# Mutating a minibinder against a Gammaproteobacteria histidine kinase

The target was a histidine kinase from a Gammaproteobacteria bacterium.

Target sequence: MNNNENILFSILLILLFSPHQLNAETSANVGYESEYIFRGIAQEKSSASAGLDYSSNGFYAGTWAAQVTEGLEVDGFFGYSGSDESGDFTYNLGFTGYYYTDDFDDTYEEINLVFCYSSFCLDGAFGDYENFDGPTLDYTFVSASYVFENGLYVTYGDFSQDAAGSYIEFGYGFTVAELDATIKYISSDSTLVGPSGDNFLILSLGKGFSFE

Starting binder sequence: MPVRIEDMTLEQMEDLAATFRGDPYADLDEVRRLYRVARRQLAATTDPEERRRYFRLLRQLKIVLRKVSAAQAAR

The predicted pose of the binder on its target:
């Protein structure tokens, strides 16, 4: 029933699909992507990931790591999520930092705003890129998502400021052998990833663990 | 008259990246070298339109780096 598509969502979608967590204040997840694509941009062919999350009274904090082409991406994030009384409108305000252990990429740090109504979500990320030895660059990422009752979803995302380009994603989430699975098709335009763009067909698997 | 990667224009780097993208035998060290040069040029560029082009080039090179690394490991 959750309709949120945000920066954490590619990992947490698998965990949040099942509402068994009652009062889960600490949780963990593990995951696998047949290709790790983030906001339409390739990061690694096959990638394993793991994360830890804490939440209390709408506040959350967590960390997540995944294999990238050289080394690991390690993320840290925190924020606040809330809703109206009916639960039809939800919102999130947060911060996400992306850090790399090796020279694959450099630090991204962003403020996140997410608004969802029923099946529809708008996500915004407003951030800075460390740009190695150069001056800091600025980017904005915006996406719109719609989640159908049968587990299908569509997302459209777009970059602006010092970045540019867009992608569209179609996915289908399901459970198999107690794993949360998603098949995704992603099409990234040439403004985002260069001439001819690119297309990806991805299997994503995940499993969450609640420690209360 | 071969142009060194360090001396390439943005257009030349874009052309080389496209060549690497279509080449199953691309040299991983040369792809890494182009990536490093492109990073330096992005850091030095002040024009917003050129920044977007360099940023796009880096994202294209991530695709190339991933493909060439995987192909090399399979051999």
């Amino acid at each position: 029933m959750n309709n949120n598509e945000n920066i954490l969502f590619s990992i947490l979608l698998i965990l949040l699909f099942s509402p068994h967590q009652l009062n889960a204040e600490t949780s963990a997840n593990v995951g696998y992507e047949s290709e790790y694509i983030f906001r339409g941009i390739a990061q690694e062919k096959s990638s394993a990931s793991a994360g830890l999350d804490y939440s209390s009274n709408g506040f959350y904090a967590g960390t997540w790591a995944a294999q990238v082409t050289e080394g690991l991406e390690v993320d840290g994030f925190f924020g606040y999520s809330g809703s109206d009384e009916s639960g039809d409108f939800t919102y999130n305000l947060g911060f996400t930092g992306y850090y790399y252990t090796d020279d694959f990429d450099d630090t991204y740090e962003e403020i996140n705003l997410v608004f969802c109504y029923s099946s529809f979500c708008l996500d915004g990320a407003f951030g800075d890129y460390e740009n190695f030895d150069g001056p800091t660059l600025d980017y904005t990422f915006v996406s719109a998502s719609y989640v159908f009752e049968n587990g299908l979803y569509v997302t459209y995302g777009d970059f602006s400021q010092d970045a540019a380009g867009s992608y569209i994603e179609f996915g289908y989430g399901f459970t198999v052998a107690e794993l949360d699975a998603t098949i995704k098709y992603i099409s990234s335009d040439s403004t985002l990833v260069g001439p001819s763009g690119d297309n990806f067909l991805i299997l994503s698997l995940g499993k969450g663990f609640s420690f209360e | 008259m071969p142009v060194r990667i360090e001396d390439m224009t943005l257009e030349q780097m874009e052309d080389l990246a496209a060549t690497f993208r279509g080449d199953p035998y691309a040299d991983l060290d040369e792809v890494r070298r182009l990536y490093r040069v492109a990073r330096r040029q992005l850091a030095a560029t002040t024009d917003p339109e050129e920044r977007r082009r360099y940023f796009r080039l880096l994202r294209q090179l991530k695709i190339v780096l991933r493909k060439v690394s995987a192909a090399q490991a399979a051999r």

All structures and binding effects described here were inferred by computation, not observed in experiments.

## Variant 1: A43→Y, R51→H, Q60→Y

The binder sequence containing A43→Y, R51→H and Q60→Y was predicted to bind the target more loosely than the starting sequence. The mutations put rings on helices 2 and 3, but neither binder could be placed reliably on the target, so contacts offered no explanation. The start remained the working design, meaning the best so far and the parent of the next variant.

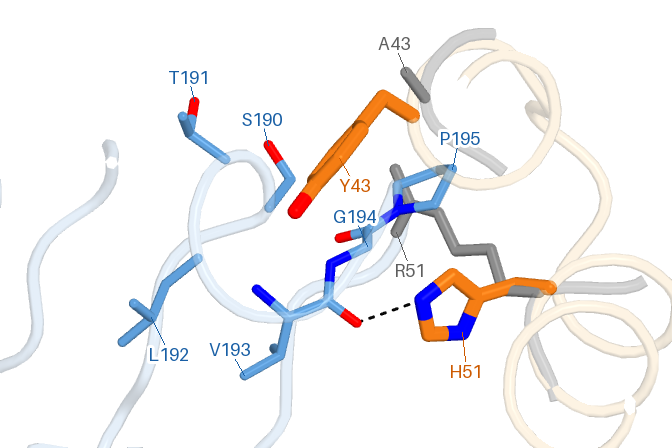
R51→H and A43→Y near target S190 to P195, with the old binder laid onto the new pose; old side chains are gray, new ones orange and target residues blue. In every panel, a dashed line is a polar contact in that particular model; the description keeps to bonds found in a majority of the models.

## Variant 2: F55→I, R59→E, Q60→K

Predicted binding after F55→I, R59→E and Q60→K was reduced. Helix 3 lost an aromatic ring, had one charge reversed and gained another. With the binding mode still uncertain, no single cause could be assigned.

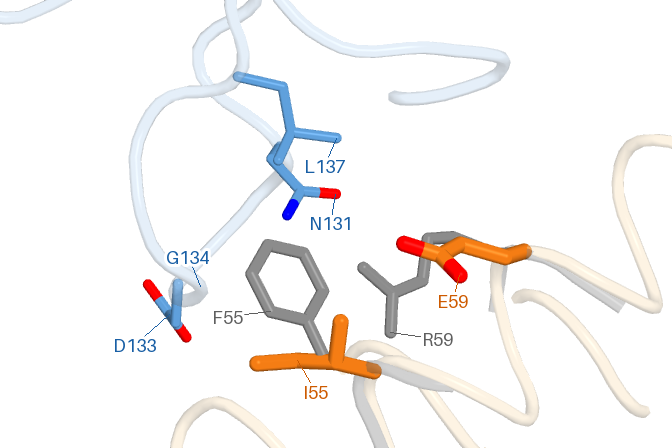
R59→E and F55→I near target N131, D133 and L137, with the old binder laid onto the new pose.

## Variant 3: I63→M

Once I63→M was made, the binder was expected to grip the target about as tightly as the working design. Exchanging a branched hydrophobic side chain on helix 3 for a flexible one left the placement unresolved, and the mutation was not kept.

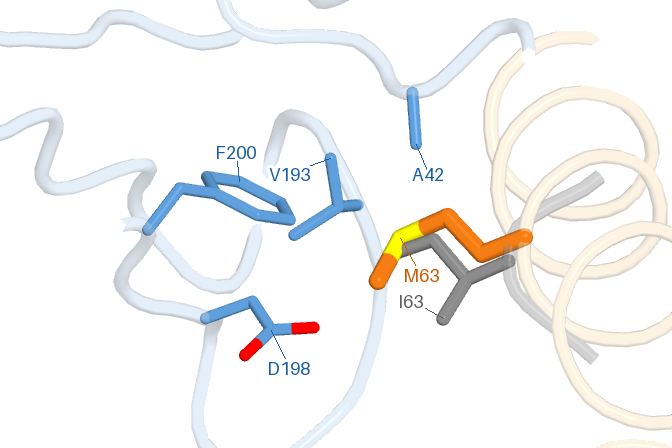
I63→M with target A42, V193, D198 and F200.

## Variant 4: R52→F, R56→Q, I63→M

Next came R52→F, R56→Q and I63→M, which gave a looser predicted binder. Since I63→M alone had been neutral, suspicion fell on the two arginines removed from helix 3, though there were no trustworthy contacts to check.

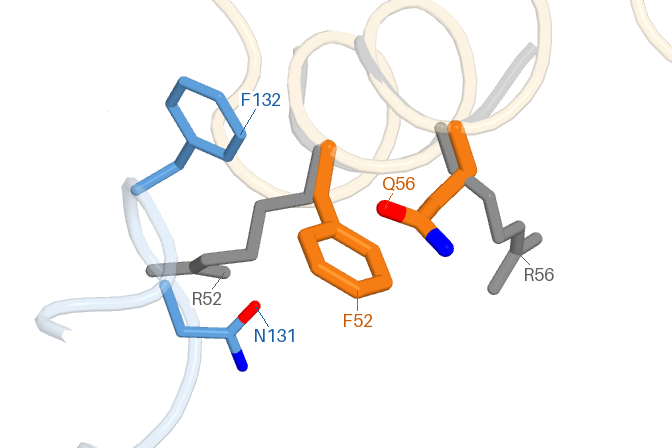
R52→F and R56→Q near target N131 and F132, with the old binder laid onto the new pose.

## Variant 5: R21→M, L42→H

The pair R21→M and L42→H amounted to a downgrade in predicted binding. Helix 1 lost a positive charge and helix 2 traded a hydrophobic residue for a polar ring. Again, no dependable complex emerged to explain the result.

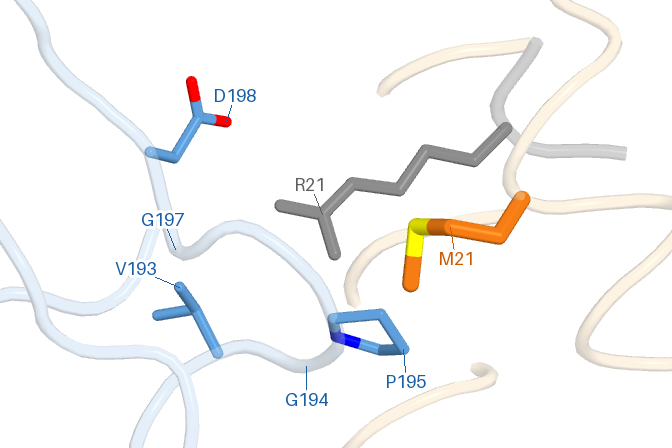
R21→M with target V193, P195, G197 and D198.

## Variant 6: R21→H, K62→R, R66→H

Against the target, the form with R21→H, K62→R and R66→H was computed to perform worse than the working design. The histidines on helices 1 and 3 were shorter than arginine and probably uncharged, but the docking was too doubtful to say whether that mattered.

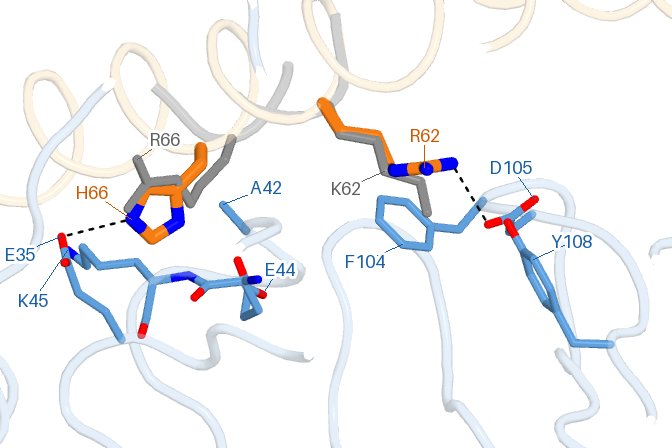
R66→H and K62→R with target E35, E44, F104 and D105.

## Variant 7: F55→L, K62→A, L65→M

The sequence containing F55→L, K62→A and L65→M was predicted to bind more loosely. Helix 3 gave up a ring and a charge, with no credible interface to interpret. The starting sequence stayed the working design.

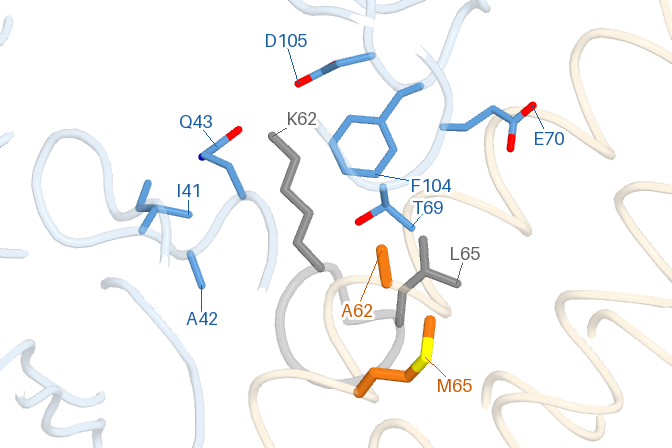
K62→A and L65→M with target I41, E70, F104 and D105.

## Variant 8: R59→F

Modelled binding after R59→F was greatly improved, and the binder now had a well-defined position. F59, on helix 3, nestled against target I41, L192 and V193. This hydrophobic patch probably suited a phenyl ring far better than a charged arginine, which is costly to bury. As the only change, R59→F earned the credit, and this variant became the working design.

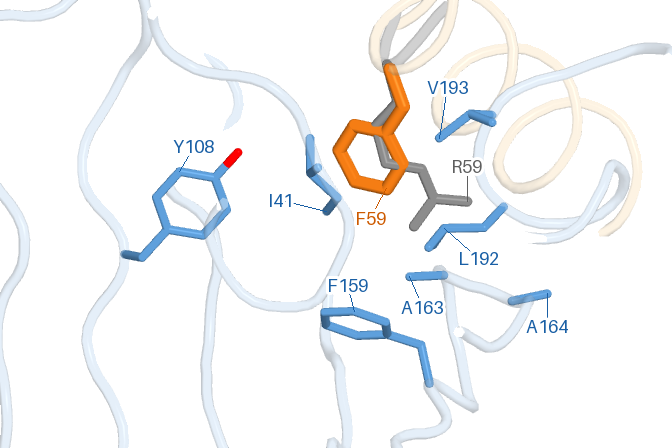
R59→F with target I41, A163, L192 and V193.

## Variant 9: A43→R, R52→Q, F55→M

With A43→R, R52→Q and F55→M in place, the binder was expected to grip far more loosely than the working design, and its placement became uncertain again. Binder A43 had only grazed the target loop around D133, while R52 had rested on target D162. Binder F55 had lain against target Y129, L137, D162 and A163, so losing its broad, flat ring was a plausible but unisolated cause. The variant was dropped.

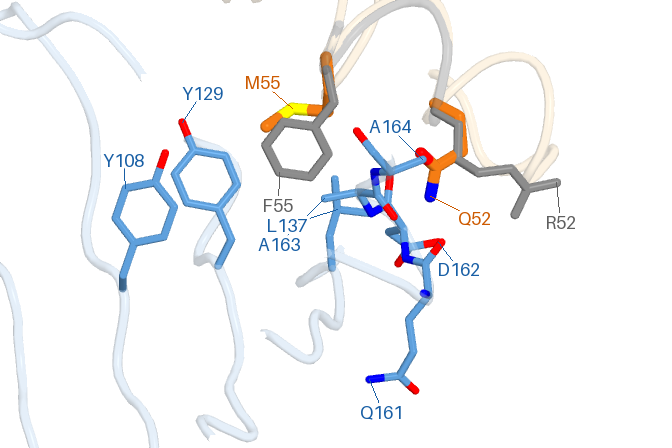
F55→M and R52→Q near target Y129, L137 and D162, with the variant laid onto the earlier design's pose.

## Variant 10: R21→K, R56→W, R66→K

Testing R21→K, R56→W and R66→K gave a much looser predicted binder with no settled orientation, so it was discarded. Binder R21 had hydrogen-bonded to the backbone of target V193, P195 and G197 and formed a salt bridge with D198. Binder R56 had touched target T191 and G194, and R66 had paired with target E35. A bulky tryptophan may have fitted poorly, or the shorter lysines may have missed their partners.

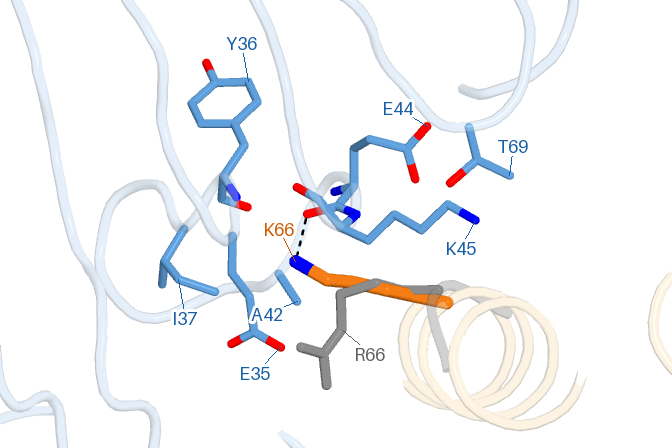
R66→K with target E35, A42, E44 and K45.

## Variant 11: P2→N, R21→K, A43→R

Together, P2→N, R21→K and A43→R were an upgrade to predicted binding and entered the working design. Binder position 2, in a loop, made no lasting contact before or after. K21 lost the salt bridge to target D198 but hydrogen-bonded to the backbone of V193, G194, P195 and G197. Where alanine had hardly reached, R43 formed salt bridges with target D103 and D106 and leaned on D133.

Elsewhere, binder Y35 met target F104, while binder R32 lost its bridge to target E70. A positive charge beside an acidic loop could explain the gain. R21→K and A43→R had each appeared in a much weaker predicted binder, a reminder not to judge a mutation by its companions.

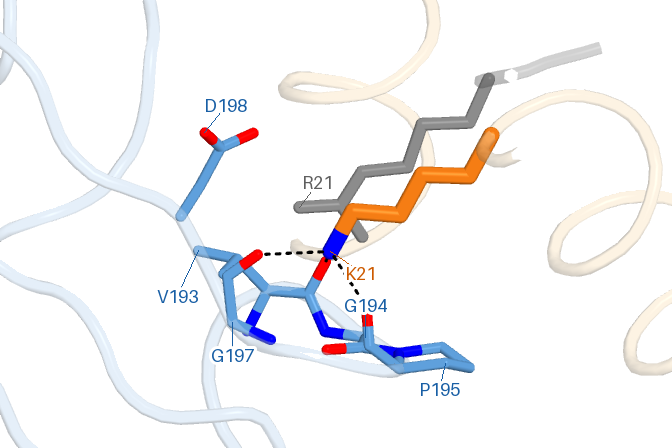
R21→K with target V193, G194, P195, G197 and D198.

## Variant 12: R39→E, F55→E, F59→R

The form with R39→E, F55→E and F59→R was computed to perform far worse than the working design, and no longer docked convincingly. Binder R39, on helix 2, had formed salt bridges with target D103 and D106, which would likely repel glutamate. The other mutations put charges where F55 had covered target Y108, Y129 and L137, and where F59 had met target I41 and A163. None was kept.

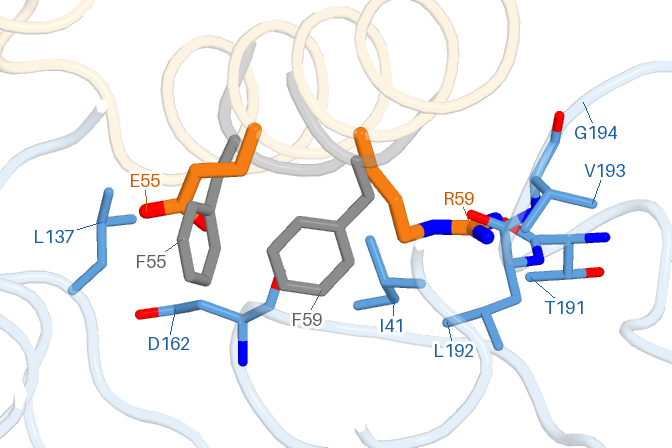
F55→E and F59→R near target I41, L137 and L192, with the variant laid onto the earlier design's pose.

## Variant 13: I63→F, S69→K

The sequence containing I63→F and S69→K was predicted to bind more tightly and became the working design. F63 kept isoleucine's contacts with target A42, V193, D198 and F200, though not I41. Binder S69 had lacked a stable partner, whereas K69 reached target E44 with a salt bridge and hydrogen-bonded to the backbone of target T69.

Binder R32 also regained target E70, while R43 let go of target D103. Either the larger ring or the new charge pair on helix 3 could have driven the improvement.

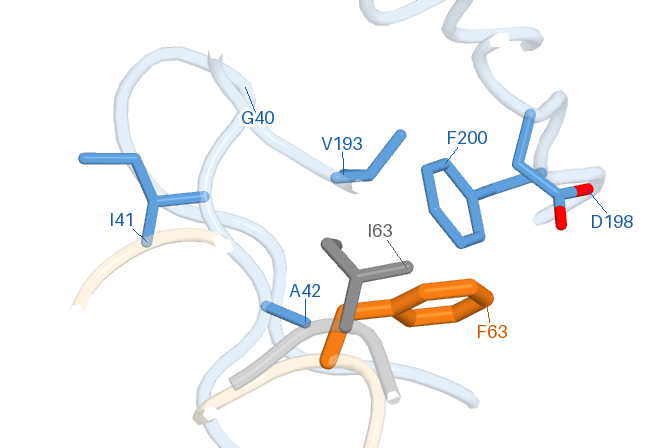
I63→F with target A42, V193, D198 and F200.

## Variant 14: F55→L, F59→M, F63→L

Predicted binding after F55→L, F59→M and F63→L fell sharply, and the complex lost its definition. These phenylalanines had lined one face of helix 3, meeting target Y129 and L137, I41 and A163, and V193 and F200, respectively. The replacements were still hydrophobic, suggesting that ring size and shape mattered too. The working design kept its phenylalanines.

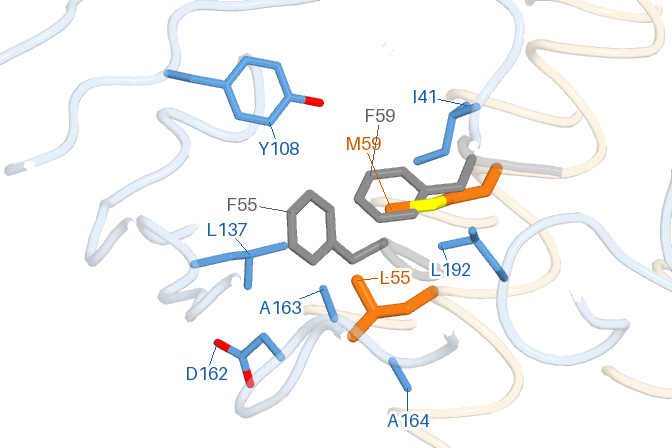
F55→L and F59→M with target I41, Y108, L137 and L192.

## Variant 15: R51→K, F59→M, K69→E

Once R51→K, F59→M and K69→E were made, the modelled grip was far looser, and the variant was set aside. K51 stayed against target P135 and L137, shifting its backbone hydrogen bond from P135 to T136. M59 retained target I41 but lost A163. E69 replaced the salt bridge to target E44 with a close approach of negative charges. Repulsion and poorer packing probably both contributed.

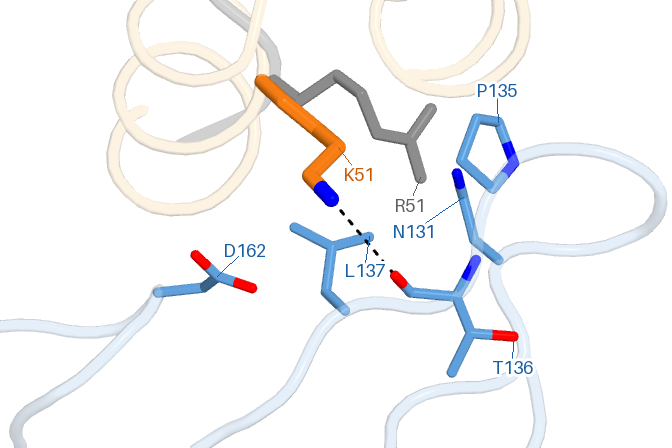
R51→K with target P135, T136 and L137.

## Variant 16: R51→I, R52→Q, R66→S

The combination of R51→I, R52→Q and R66→S, all on helix 3, gave a tighter predicted binder and was kept. I51 gave up arginine's hydrogen bond to target P135 and sat against L137 and D162. Q52 kept its contact with target D162, added A164 and hydrogen-bonded to the backbone of Q161. S66 still touched target E44 and lost the salt bridge to E35, but also removed a positive charge from beside target K45.

Elsewhere, binder K21 gained a salt bridge to target D198 while losing some backbone hydrogen bonds, and binder R36 paired with target D103. Relieved repulsion and a closer fit may have outweighed the losses, though no mutation was isolated.

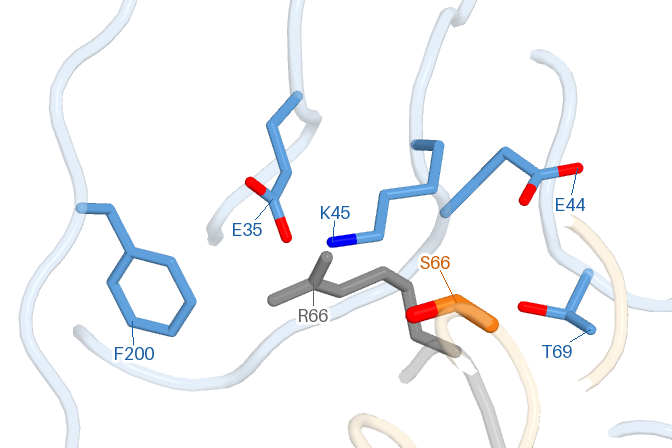
R66→S with target E35, E44 and K45.

## What the predictions favor for this target

The best design was variant 16, predicted to bind far better than the start and with a well-defined interface. It carried P2→N, R21→K, A43→R, R51→I, R52→Q, R59→F, I63→F, R66→S and S69→K.

Final binder sequence: MNVRIEDMTLEQMEDLAATFKGDPYADLDEVRRLYRVARRQLRATTDPEEIQRYFRLLFQLKFVLSKVKAAQAAR

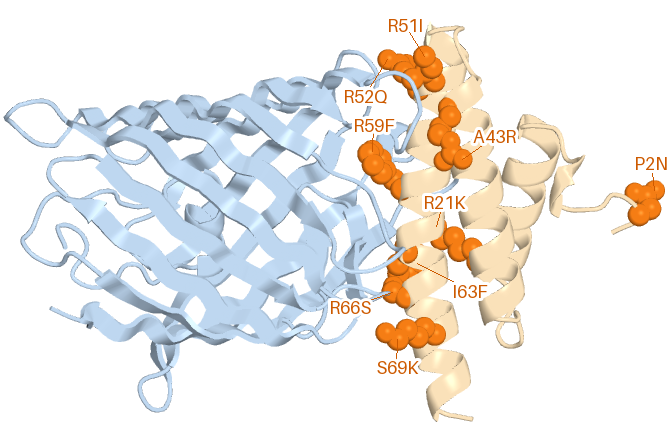
The whole final complex, with the target pale blue, the binder pale orange and side chains that differ from the start as orange spheres.

The predictions favored an aromatic stripe along binder helix 3: F55 against target Y129 and L137, F59 against I41 and L192, and F63 against A42 and F200. The evidence was firmest for F59, the only gain tested alone. Binder L42 and I51 added hydrophobic contact with target L137.

Around this core, they favored positive side chains facing target acids: binder K21 with D198, R32 with E70, R36 and R39 with D103, R43 with D133, K62 with D105, and K69 with E44. Binder Q52 and R56 supplied hydrogen bonds to the target backbone, and a small, neutral serine served at binder position 66, where arginine had crowded target K45.

The changes to avoid were charged or non-aromatic replacements for the phenylalanines, and acids at binder positions 39 and 69. These warnings came mostly from combined mutations, so each position's share of the predicted loss remained uncertain.